# Redesigning a minibinder for spermidine N(1)-acetyltransferase

The target was spermidine N(1)-acetyltransferase from Bacillaceae.

Target sequence: MNIRLLAKEDADVYFELRLRALKDHPESFILSYEEEYEKEIADIRNYFPSSQSEFVVGAFMESQLVGIVGFQQQKPLKVQHKGDIWGMYVAPEARGKGLGKKLLKAAVEQAFSKTNVLQIYLAVAAKNEGAKALYKSLGFTSYAYEKRALQVDGEFIDEEHMVLSIKSL

Starting binder: MIDFDDLSAEELAYLRVFRLFGRRRGRSIQDAFWRDNALYVRFDNGRWYRIERENGLFIIERLDD

Co-folded model of the target and the binder:
Amino acid sequence: MNIRLLAKEDADVYFELRLRALKDHPESFILSYEEEYEKEIADIRNYFPSSQSEFVVGAFMESQLVGIVGFQQQKPLKVQHKGDIWGMYVAPEARGKGLGKKLLKAAVEQAFSKTNVLQIYLAVAAKNEGAKALYKSLGFTSYAYEKRALQVDGEFIDEEHMVLSIKSL
Amino acid sequence: MIDFDDLSAEELAYLRVFRLFGRRRGRSIQDAFWRDNALYVRFDNGRWYRIERENGLFIIERLDD
């Protein structure tokens, strides 16, 4: 099992796994499978996040990409001490191995070590107890509950908003 | 009357939370007032939200017309 930053060369396999994520768990993502599917692969390659301030961490099992998580530092100058975790997914065949925690830990450590971010934010479906337990295990805490955050197939999904602060504050 | 300059530390915490949601959506706050132990805030797209606190969490809900 290998965990590393993804590069432009990984864009095609990333896109396939992200599309799978959007289909498997539409309640976990703002963008739908249909919206993502219409993107051009050349644009995915050209705009692939591979900088210190915006990146994707991937987990590989025998050369197959099976887990992903994204990070983005907030862009306006006055709030660049803040960043966001997004796009977390672990394929079912790779679950039960602690991979979600390893991915998230790698992304958090990369963000705090390579940027001036002091706070990392994320949102999670309120009913996803497994994901919430994972985030709490790394020190994320809930600070807000958003009613009817998403609507998927006519059903409203509530979200919890969580934050991790760098421990020097 | 609406006077953001006289908000308590607790009331300011509500506003900070709402600004986070606005920034993630590319929105700025256009109006806000306090009523019945909740902060009512409107983004620049005209949509109103109610923010209240329950069991240590901020509860955010979009208000329909």

Every structure and binding effect described here was computed rather than measured.

## The first helix and fourth strand

The first round combined R23K, in the binder's first helix, with I59L, in its fourth strand. For binding to the target, the pair was predicted to be detrimental. R23 had rested against target V79, near the like-charged K82, and I59 against target K147. The variant could not be placed reliably, so its contacts offered no explanation. The starting design remained the parent, the design on which changes were made.

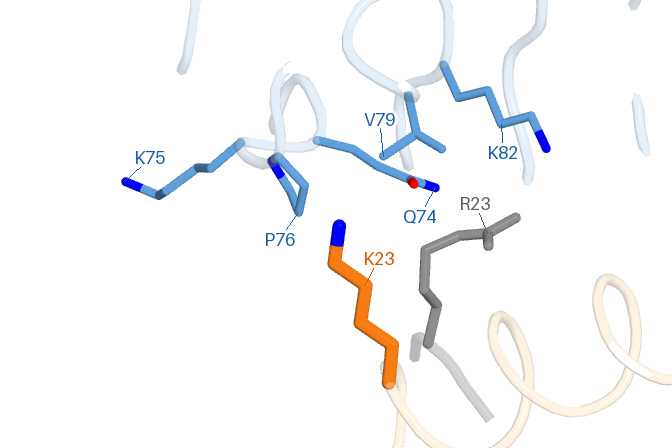
R23K near target V79 and K82, with the old side chain in gray, the new one in orange and target residues in blue. The close-ups each come from a single predicted structure, whose polar contacts are dashed; the text goes by what most predictions agree on, which may be fewer bonds.

Next came I60L and E61Y in the strand. As far as predicted binding went, they were harmful. I60 had made backbone hydrogen bonds to target Y145 and K147, and E61 a salt bridge to K147. Tyrosine cannot supply that charge, but without a trustworthy model neither change could be singled out.

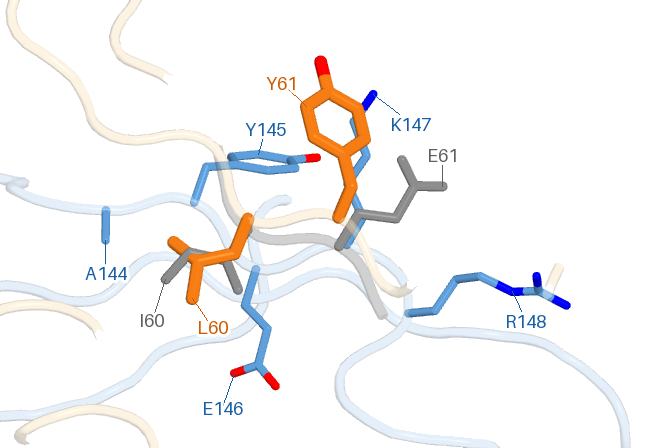
I60L and E61Y beside target Y145, E146 and K147.

With L20Q in the helix, the binder was predicted to outperform the parent. Leucine had lain against target Y121 and Y143. Glutamine kept the Y121 contact and added a hydrogen bond to target Q74, suggesting that this spot suits a neutral side chain with a polar tip. L20Q was carried forward.

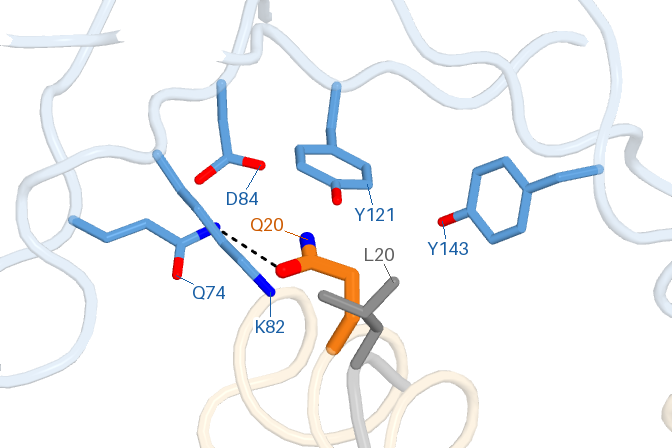
L20Q among target Q74, Y121 and Y143.

For the strand variant carrying I60V and E61Q, binding was expected to be weaker than the parent's. Both positions kept their contacts. Elsewhere, binder F21 gained contact with target A144, while binder D64 lost a salt bridge to target R148, which may have been the cost.

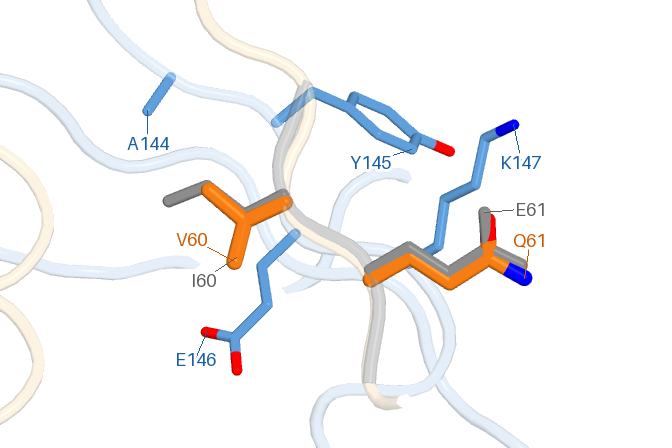
I60V and E61Q alongside target Y145, E146 and K147.

Predicted binding strength for F58H, also in the strand, seemed level with the parent's. The backbone hydrogen bonds to target Y143 and Y145 survived, though both this residue and binder L57 lost touch with target A144. The backbone apparently mattered more here than the kind of ring. F58 stayed.

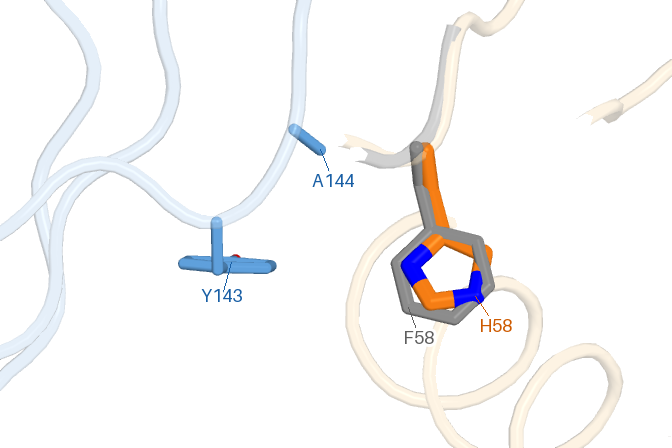
F58H next to target Y143 and A144.

## Around the helix's polar contacts

In the presence of two helix changes, F21L and R23H, modelled binding appeared greatly enhanced. F21 had leaned on target E146 and H161, which the smaller leucine only grazed. R23 had hydrogen-bonded to target Q74 and touched V79, but sat near the positive K82. Histidine lay against Q74 and hydrogen-bonded to target D84.

Easing charge repulsion while engaging D84 is a plausible explanation, though neither change was tested alone. Both entered the parent.

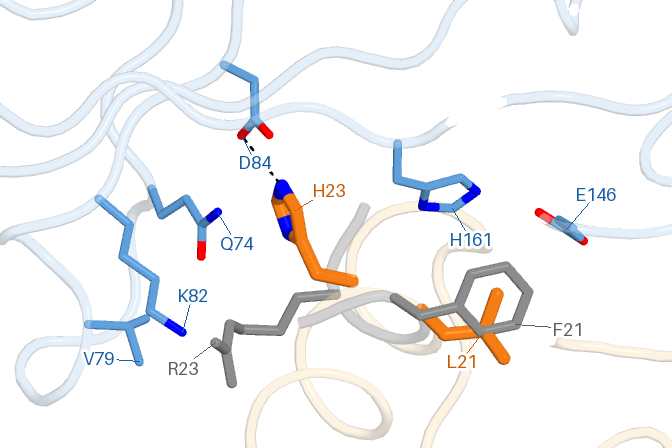
F21L and R23H with target Q74, K82, D84, E146 and H161.

R25W, further along the helix, was predicted to be detrimental to binding. Arginine had formed a salt bridge with target E146 and a hydrogen bond to the backbone of target A149, whereas tryptophan merely brushed E146. Losing those polar bonds probably outweighed gains elsewhere, including a salt bridge from binder E61 to target K147.

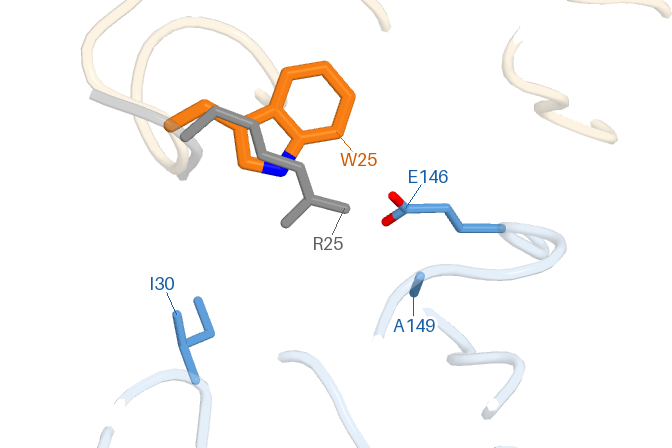
R25W near target I30, E146 and A149.

The next round paired Q20V in the helix with L57Y in the strand. As far as computed binding went, they were severely detrimental. Q20 had hydrogen-bonded to target Q74 and D84, which valine's side chain cannot do, and L57 had nestled against target S142, Y143 and A144. No dependable bound arrangement emerged, so either change could have been responsible.

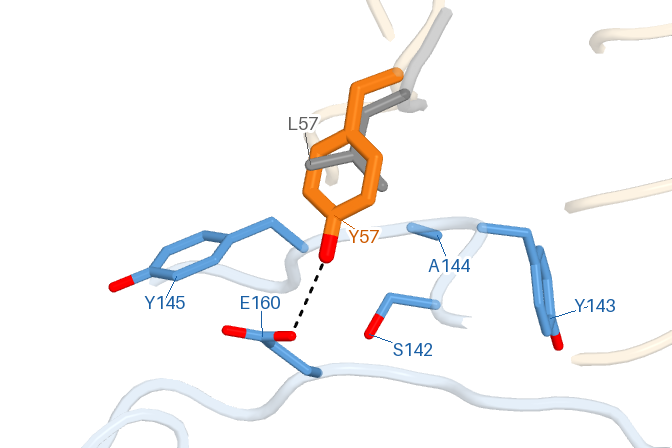
L57Y beside target S142, Y143 and A144.

With L21N in the helix, the binder was predicted to underperform the parent. Asparagine, like leucine, scarcely reached target E146 and H161. Binder I60 lost contact with target A144, but the contacts gave no clear reason for the decline.

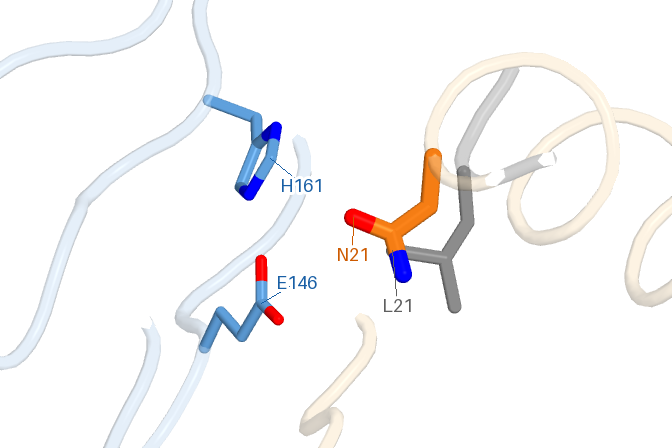
L21N facing target E146 and H161.

## Side chains along the paired strand

For E61Q alone, binding was expected to be on par with the parent's, and E61 stayed. Glutamine lay against target K147 just as glutamate had, so the charge seemed dispensable. This hinted that I60V had caused the earlier pair's decline, although the parent had since changed.

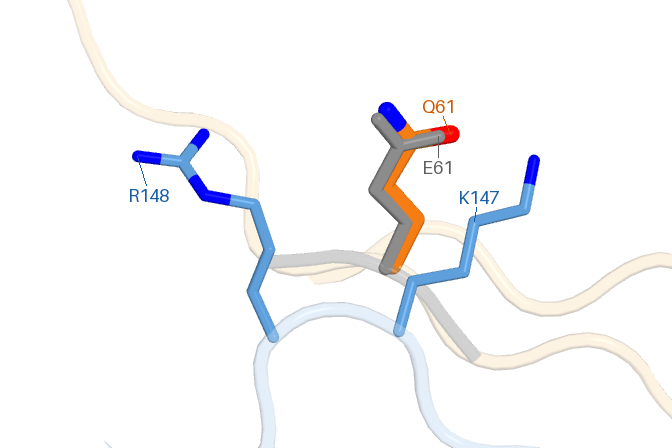
E61Q near target K147 and R148.

Computed binding strength for L57R seemed lower than the parent's. Arginine gave up leucine's contacts with target S142, Y143 and A144 and rested against Y145 instead. A compact hydrophobic side chain probably fits that patch better than a long, charged one.

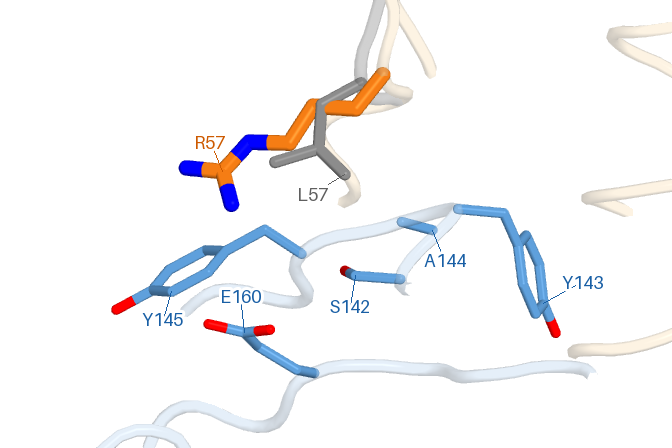
L57R along target S142, Y143, A144 and Y145.

In the presence of F58Y, predicted binding appeared unaffected. Tyrosine preserved the backbone hydrogen bonds to target Y143 and Y145 and the contact with A144, and its hydroxyl found no new target partner. The parent kept F58.

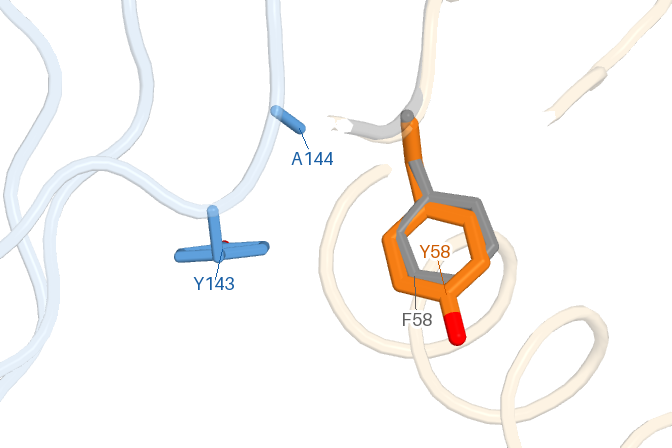
F58Y beside target Y143 and A144.

## Around target E146 and D84

F18M and R25Y, both in the helix, were together predicted to be beneficial for binding. Position 18 had no lasting target contact before or after. Y25 traded arginine's salt bridge and backbone bond for a hydrogen bond to target E146 and packing against target I30 and E146.

Unlike tryptophan, tyrosine combined a ring with a polar link to E146. That may explain the gain, though a contribution from F18M could not be excluded. Both changes were carried forward.

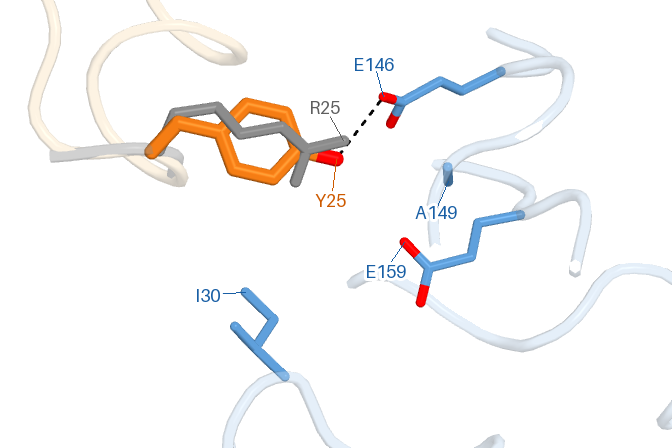
R25Y with target I30, E146 and A149.

As far as modelled binding went, the strand changes L57D and I60V were detrimental. Aspartate lost leucine's hold on target S142, Y143 and A144. Valine kept the backbone hydrogen bonds but no longer reached target E146. Reduced packing at either site could account for the result, despite binder L21 gaining contact with target E146 and H161.

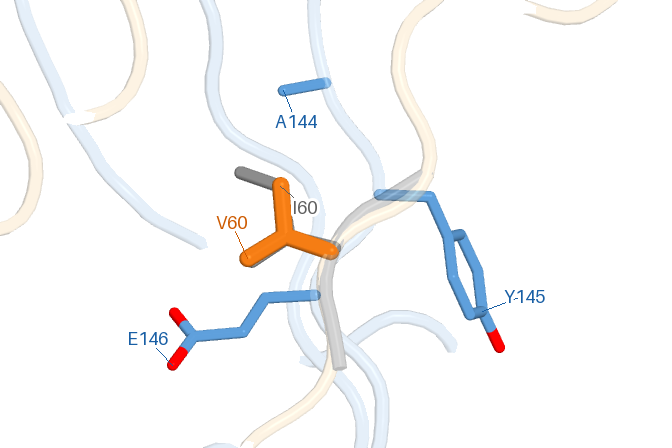
I60V near target A144, Y145 and E146.

With Q20K in the helix, the binder was predicted to fall far short of the parent. Lysine still touched target Q74 and Y121 and even formed a salt bridge with D84. However, glutamine's hydrogen bonds to Q74 and D84 disappeared, as did the one from binder H23 to D84. The new charge pair was apparently a poor substitute for that network.

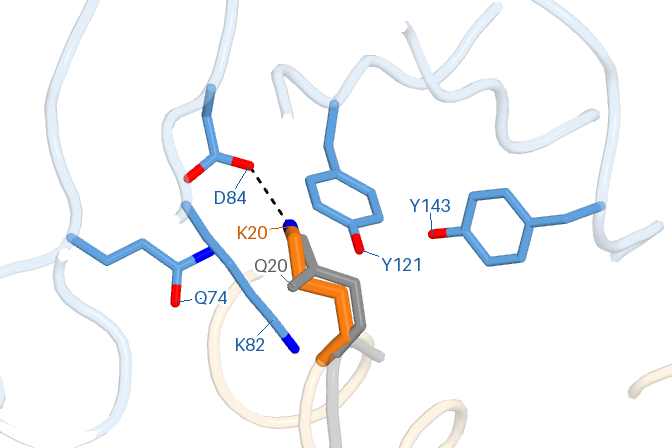
Q20K among target Q74, K82, D84 and Y121.

## The loops and periphery

For N55D, in a binder loop, binding was expected to match the parent's. Neither residue engaged the target consistently, so the added charge presumably had little to act on. The change was not kept.

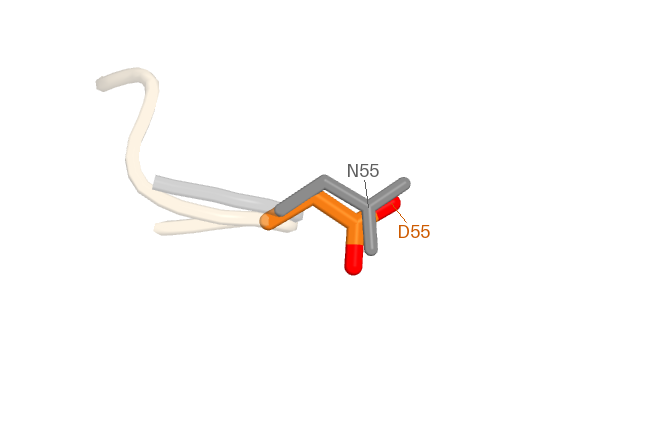
N55D, with no target residue close enough to draw.

Predicted binding strength with A32G, in the binder's first strand, and D64N, in a loop, seemed level with the parent's. Position 32 had no stable target contact either way, while N64 only skimmed target R148, which D64 had held by a salt bridge. That bridge thus looked dispensable here, weakening it as an explanation for the I60V and E61Q result. Neither change was kept.

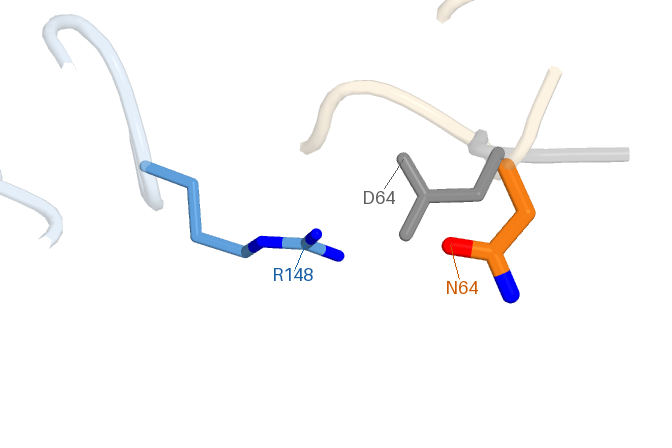
D64N beside target R148.

## What this target wants from a binder

The best design carried F18M, L20Q, F21L, R23H and R25Y. Its interface was modelled with confidence, and it was predicted to bind far better than the starting design.

Best design: MIDFDDLSAEELAYLRVMRQLGHRYGRSIQDAFWRDNALYVRFDNGRWYRIERENGLFIIERLDD

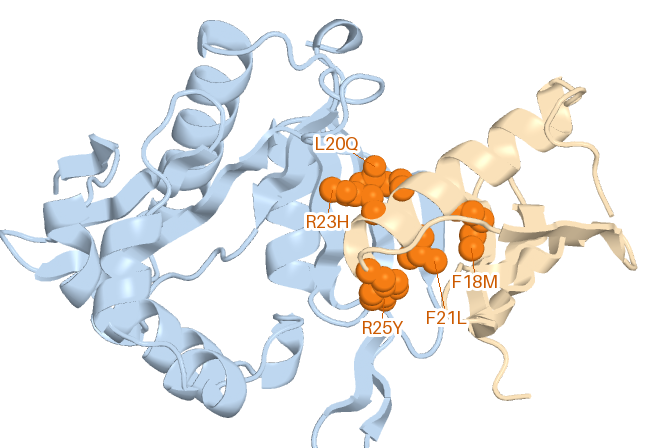
The final complex, with the target in pale blue, the binder in pale orange and side chains that differ from the start as orange spheres.

The predictions favored a binder strand that pairs with target Y143, Y145 and K147 through the backbones of positions 58 and 60. Position 58 accepted each ring tried, and position 61 did not need its charge. Leucine was preferred at 57 and isoleucine at 60, although 60 was only ever changed alongside another position.

On the helix, they favored side chains that hydrogen-bond without bringing a full charge: Q20 and H23 for target Q74 and D84, and Y25 for target E146. The evidence for H23 and Y25 came from paired changes, and leucine fared better than asparagine at 21. Two untested binder residues completed this face, V17 against target Y143 and R24 in a salt bridge with target E159.

The predictions argued against lysine at 20, charged residues at 57, and a ring at 25 that makes no polar bond to target E146. They also suggested judging any new salt bridge by the hydrogen bonds it displaces.